# Mutating a nanobody against a bacterial thioredoxin

The target is thioredoxin from an Oscillospiraceae bacterium: MTELTQKNYHAEVENSGIPVLIEFSANPTLPAELTEKYQDQCKFCRVDVSKQALFAKKFELVHLPTSILLHDGKIVQRISGKRSDAQWKKILNLD

The starting binder is a 112-residue nanobody: EVQLVESGGGLVQAGGSLRLSCVASGIIVSEYVMAWYRQPPGNERDWVATIGKNWERYADSVKGRFTVSRDNAKNTLYLQMNSLEPEDTATYYCWDYRSKIWGQGTLVTVSS

Predicted starting complex, target first:
């Protein structure tokens, strides 16, 4: 997973040619197997809210962990809480 | 090792057309999600187009003018560029989302 800060947000998210999923968390919750297997269908990123609190604040998060799905730099969906691998595959339209 | 080699760039007049090629080794182009990016002089790289298994996506600035495609027999990714404008002047790179490898780029210059 790519670690996001304000410095690389444009390059990694706004300029991405595939959908981006950003997990906002203190500790990663997305399974490594899922993120490695589907990395060419979705760019998996994380904002470490313990280190990037000011940056994370810009997304107006209500709960943690929260994941944000973006297409073409636009927020498509906000996903609060934990999800199973099957739920992630459905949310991200993965095979 | 994965290697991507772009070619087909050159000088072209506005309104003209050009086809770029990206020859791949170490991957099978038809099985991977691949993209074209471009870097205008003095600017950051910008996304241009992405091709997946059954889909293609384009940046708004090139939609309707550019077409991304593949030739499986030649293991080659193409970018057909029509109705070129001076703003299309850039170094064009191919990108592979799985290996995360860039090509060396090919320069396109569009004169008015």

The site spans target N15 to P19 and E36 to Q41, along with H10, D72 and N93 to D95. At the start, the binder's framework residues Y37, R45 and W47 hold target N15, while its CDR loops meet G17, I18, K37, D40 and D72. Numbering runs sequentially along each chain, not by an antibody scheme.

All structures and binding outcomes here come from computer prediction, not measurement. Mutations are always in the binder, and each variant is compared with the parent sequence, the best design up to that point.

1. Q: Does the R98E variant bind the target more tightly than the parent sequence? A: No, predicted binding is far weaker. In CDR3, R98 forms a salt bridge with target D40 and hydrogen bonds to the backbone of K37. The variant has no reliable placement, plausibly because glutamate repels D40.

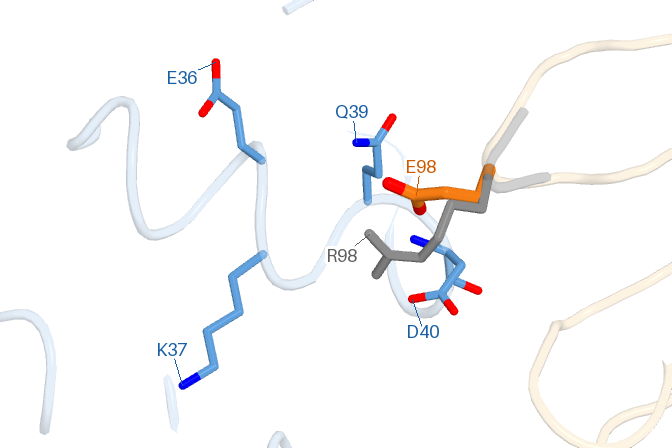
R98E overlaid on the parent's pose near target K37 and D40, with the old side chain gray, the new one orange and target residues blue. In every panel, a dashed line is a polar contact in that particular model; the discussion ignores those that don't recur across predictions.

2. Q: Are R57S, Y97F and K100D together a help, a hindrance or neither? A: A predicted hindrance. They remove CDR2's salt bridge to target D72 and a CDR3 hydroxyl bonded to G17, and put an acid near Q39. The pose becomes uncertain, and no single mutation can be blamed.

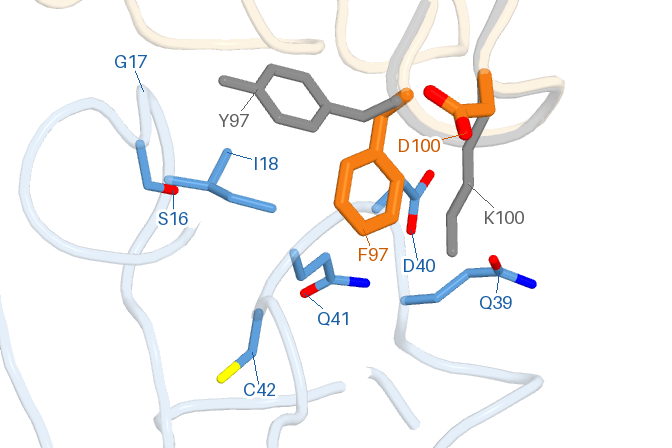
Y97F and K100D overlaid on the parent's pose near target G17, Q39 and D40.

3. Q: Does V33N give the target a stronger partner? A: Yes, a stronger one in the prediction. In CDR1, valine only rests against target D40, whereas asparagine adds hydrogen bonding, including to its backbone. That polar fit seems to outweigh the loss of the binder's R98 salt bridge. Binder Y37 and Y97 also pick up the backbone of target S16. V33N joins the parent sequence.

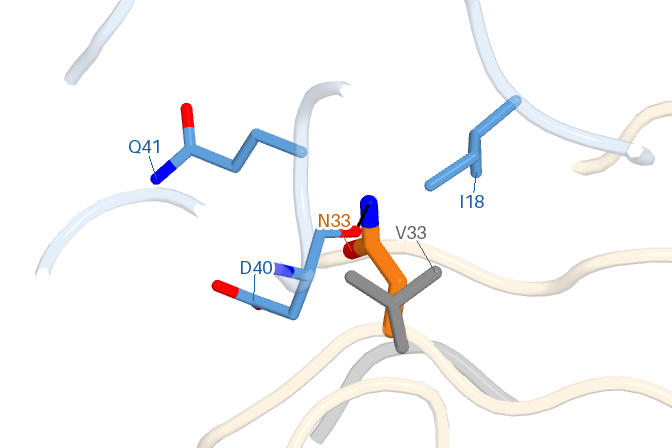
V33N beside target I18, D40 and Q41.

4. Q: With Y32R, N54K and E56I, does the binder become less sticky? A: No, it is predicted to be stickier. None of the new side chains holds the target steadily, and position 32 gives up its contact with D40. However, binder R98 regains its salt bridge there. The added positive charge may suit this acidic site. All three carry forward.

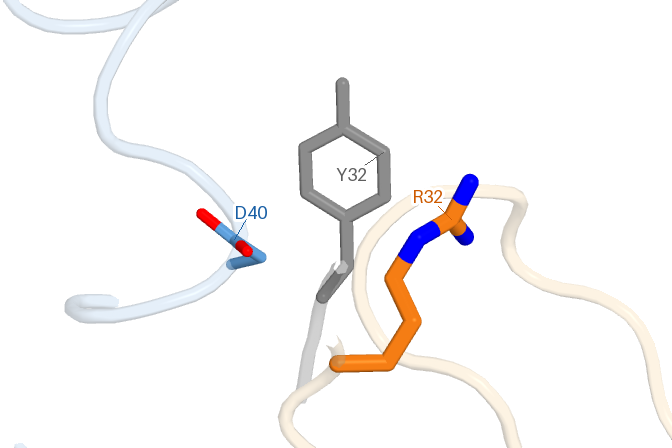
Y32R near target D40.

5. Q: Is binding preserved with N33T and Y97I? A: No, predicted binding is reduced. Threonine keeps the hydrogen bond to the backbone of target D40. Isoleucine still touches I18 and D40, but loses tyrosine's contact with G17 and its bond to S16. That makes Y97I the likelier, though unproven, cause.

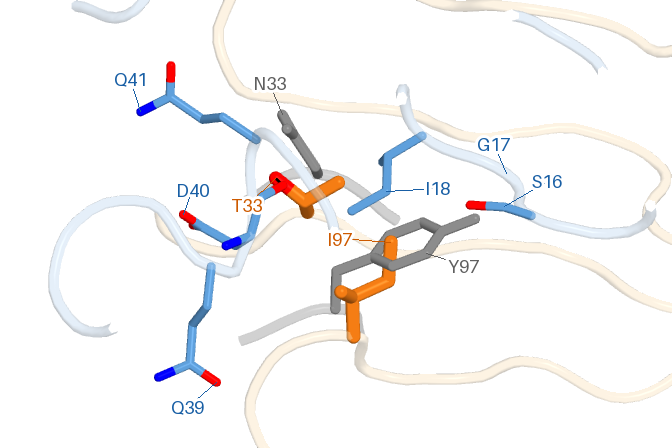
Y97I and N33T among target S16, G17, I18 and D40.

6. Q: Does the R57L variant bind more tightly? A: No, modelled binding is weaker. Arginine pairs with target D72 and hydrogen bonds to the backbone of G17. Leucine's side chain can do neither and merely grazes G17, suggesting that those polar contacts matter.

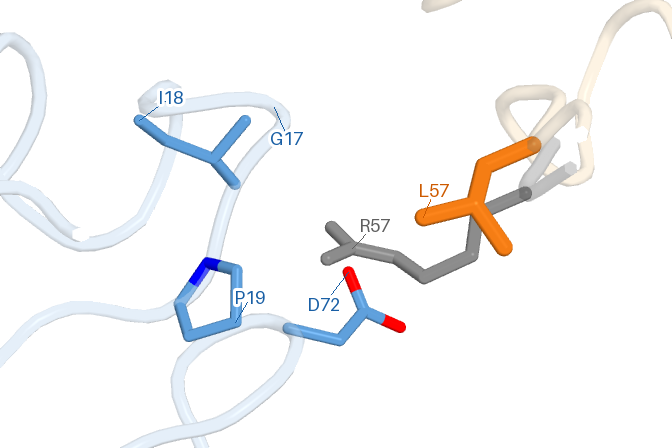
R57L near target G17 and D72.

7. Q: What is the verdict on K54A? A: A large predicted hindrance. Neither side chain at this CDR2 position makes a lasting target contact, though binder Y37 and Y97 lose their bonds to target S16. Longer-range attraction between lysine and target D95 is possible, but the contacts leave the size of the drop unexplained.

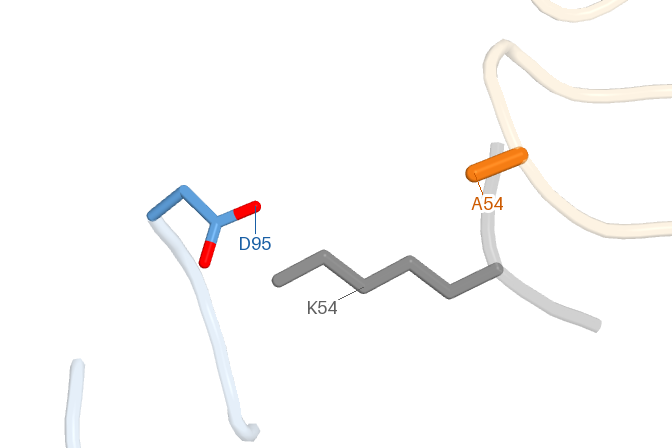
K54A near target D95.

8. Q: Do Y97N and R98K give the target a stronger partner? A: No, a much weaker one is predicted. Asparagine bonds to the backbone of target D40 but abandons S16 and G17. Lysine still touches D40, without arginine's salt bridge or its bonds to the E36 and K37 backbone. This variant cannot separate the two effects.

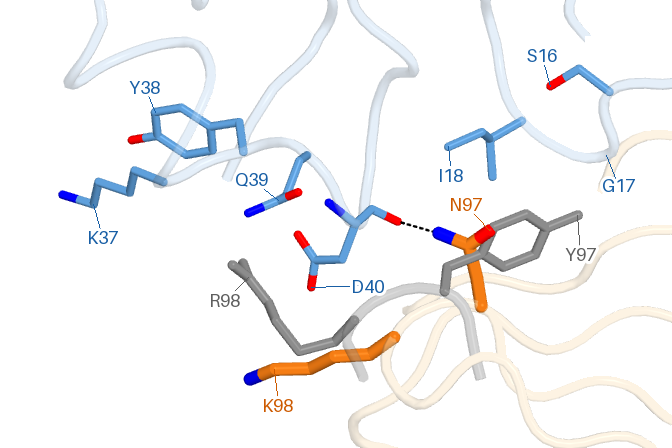
Y97N and R98K near target S16, I18, K37 and D40.

9. Q: Do N33S, R57Y and Y97G make the binder less sticky? A: Yes, far less sticky by prediction, with no dependable pose. The mutations shorten the side chain bonded to target D40, remove the charge facing D72 and delete the ring against I18. Any of these could contribute.

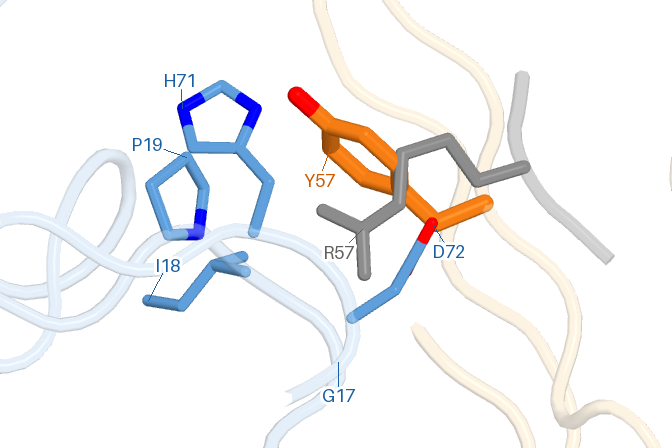
R57Y near target G17, H71 and D72.

10. Q: Is binding preserved with G52T and W55Y? A: Preserved and improved, the model says. In CDR2, T52 makes no lasting target contact, and Y55 only brushes G17, I18 and P19. The notable change is at binder K54, which now hydrogen bonds to target N93 and forms a salt bridge with D95. The pair may reposition the loop, and both carry forward.

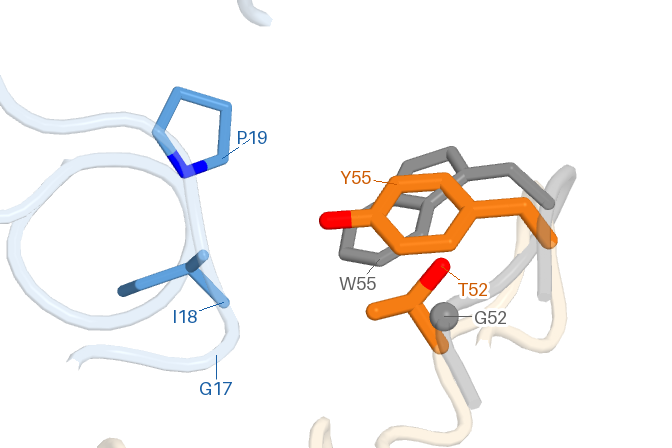
W55Y and G52T beside target G17, I18 and P19.

11. Q: Does the variant with T50S, R98Q and K100Q bind more tightly? A: No, computed binding is weaker. S50 keeps the bond to the backbone of target G17, and position 100 still just skims Q39. Q98 touches D40 but loses the salt bridge and the bonds to E36 and K37. Lost positive charge is a reasonable suspect.

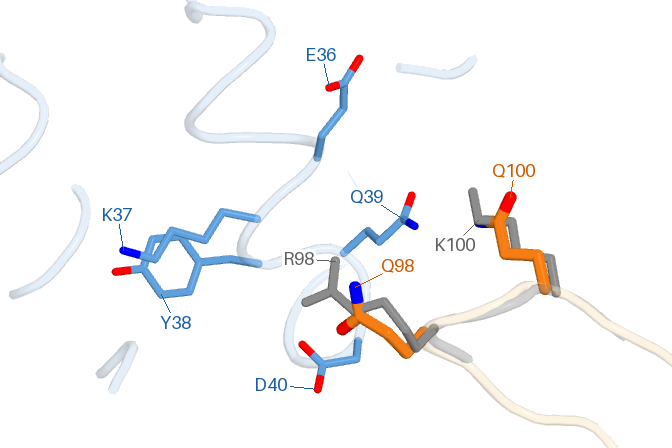
R98Q and K100Q near target E36, K37, Q39 and D40.

12. Q: Do N33T and K54N help, hinder or do neither? A: They are predicted to hinder. Threonine again keeps the backbone bond to target D40. The shorter, neutral N54 loses the links to N93 and the salt bridge with D95. Given the K54A result, losing lysine probably matters here too.

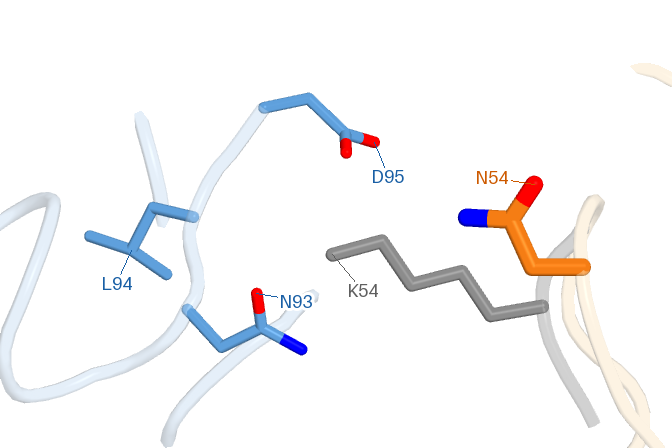
K54N beside target N93, L94 and D95.

13. Q: Does R57Y alone give the target a stronger partner? A: No, a far weaker one in the model. Tyrosine lies against target H71 instead of holding G17 and D72. The pose shifts, and binder K54 lets go of N93. Arginine apparently helps keep CDR2 in place.

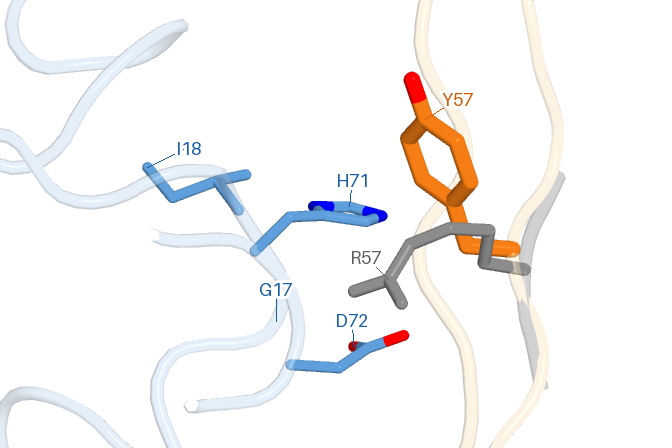
R57Y near target G17, H71 and D72.

14. Q: With R57Y and Y97F together, is the binder less sticky? A: Yes, predicted binding falls sharply. Y57 finds no lasting partner. F97 sits against target G17, I18 and D40 but lacks the hydroxyl that bonds to S16. Since R57Y alone is so costly, this says little about phenylalanine.

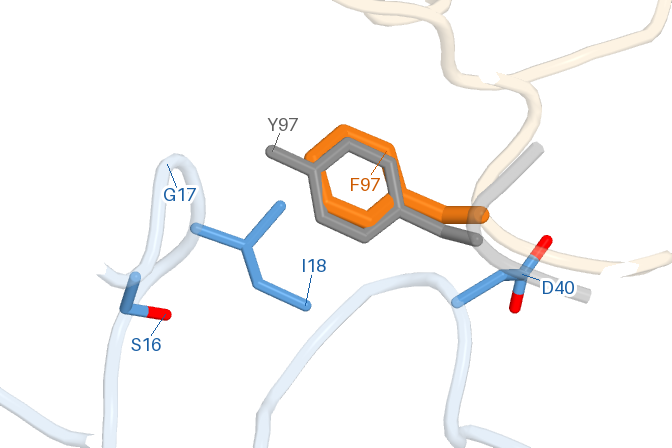
Y97F among target S16, G17, I18 and D40.

15. Q: Is binding preserved in the Y55F variant? A: Yes, essentially preserved in the prediction. Phenylalanine settles against target P19, which tyrosine only brushes, so the hydroxyl seems dispensable. With no clear gain, the parent sequence keeps Y55.

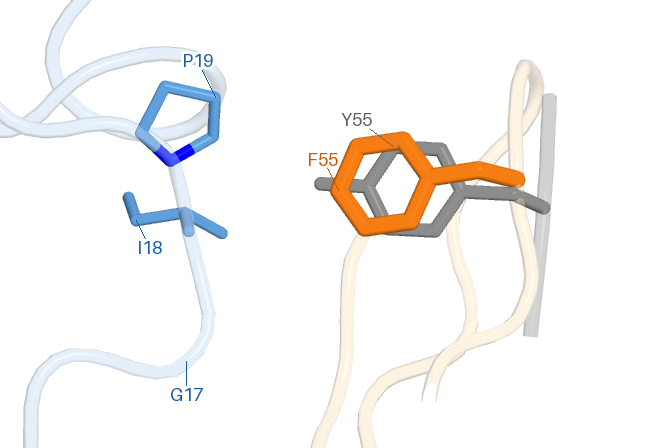
Y55F beside target G17, I18 and P19.

16. Q: Does the N33M variant bind more tightly? A: No, it is predicted to bind much more weakly. Methionine touches target I18, D40 and Q41 but gives up the hydrogen bond to D40. Binder R98 also loses its bonds to the target's E36 and K37. A long, nonpolar side chain appears to disturb this polar spot.

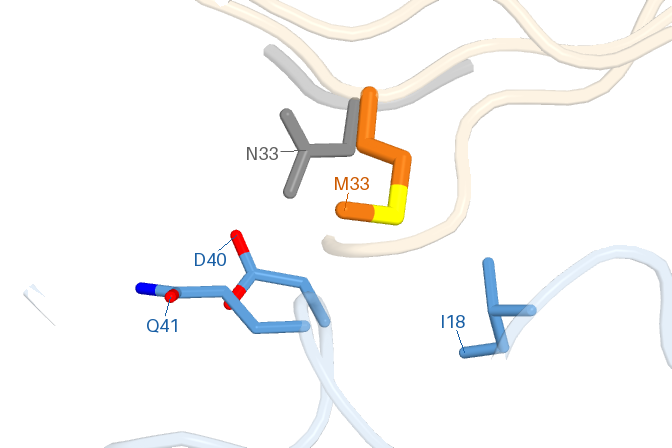
N33M among target I18, D40 and Q41.

17. Q: Is R98K alone a help or a hindrance? A: Neither, really, as modelled. Lysine stays against target D40 but loses the salt bridge and the backbone bonds to E36 and K37. Nearby positive charge may therefore matter more than those exact bonds, which points to Y97N as the main problem in variant 8. The parent sequence keeps R98.

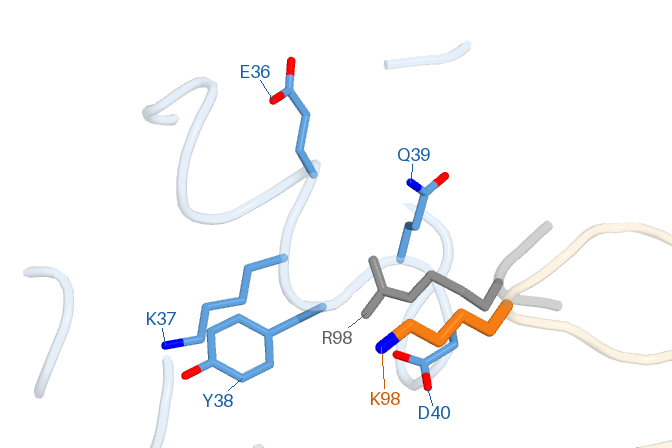
R98K near target E36, K37 and D40.

18. Q: Do Y97R and K100T give the target a stronger partner? A: No, a far weaker one is expected. R97 still touches target I18 and D40, but bonds to the backbone of Q39 instead of S16, while T100 loses a faint contact with Q39. Binder R98 also loses its bonds to E36 and K37, perhaps displaced by its new neighbor.

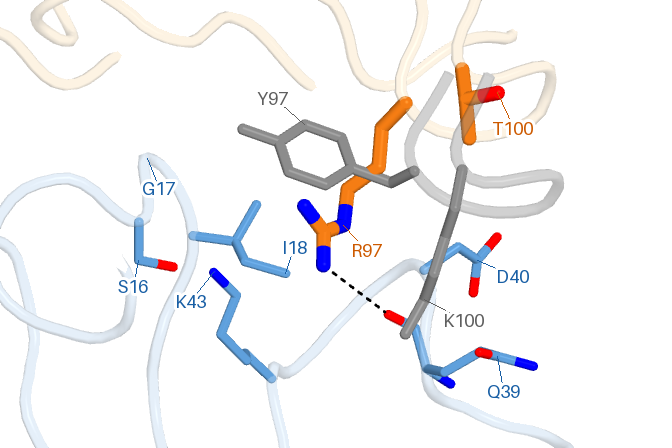
Y97R and K100T near target S16, I18, Q39 and D40.

The best design overall is variant 10, which carries Y32R, V33N, G52T, N54K, W55Y and E56I. Its interface is confidently modelled, and it is predicted to bind far better than the start: EVQLVESGGGLVQAGGSLRLSCVASGIIVSERNMAWYRQPPGNERDWVATITKKYIRYADSVKGRFTVSRDNAKNTLYLQMNSLEPEDTATYYCWDYRSKIWGQGTLVTVSS

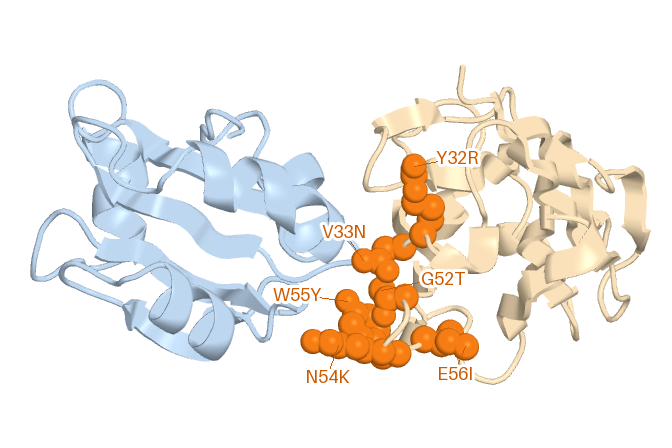
The final complex, with the target pale blue, the binder pale orange and side chains that differ from the start as orange spheres.

So what does this target want? The predictions favor positive side chains facing its aspartates: binder K54 at D95, R57 at D72, and arginine or lysine at position 98 beside D40.

They also favor hydrogen bonds to the target's backbone. Binder N33 supplies one at D40, while Y97 reaches S16 and covers I18. Every variant replacing Y97 fares worse, though it is never mutated alone. Binder Y37, R45, W47 and T50 hold the target's N15 to G17 stretch, but the three framework positions go untested. At binder position 55, tyrosine and phenylalanine serve about equally.

The changes to avoid, according to the predictions, are an acid at binder position 98, neutral replacements at 54 or 57, and a long nonpolar side chain at 33.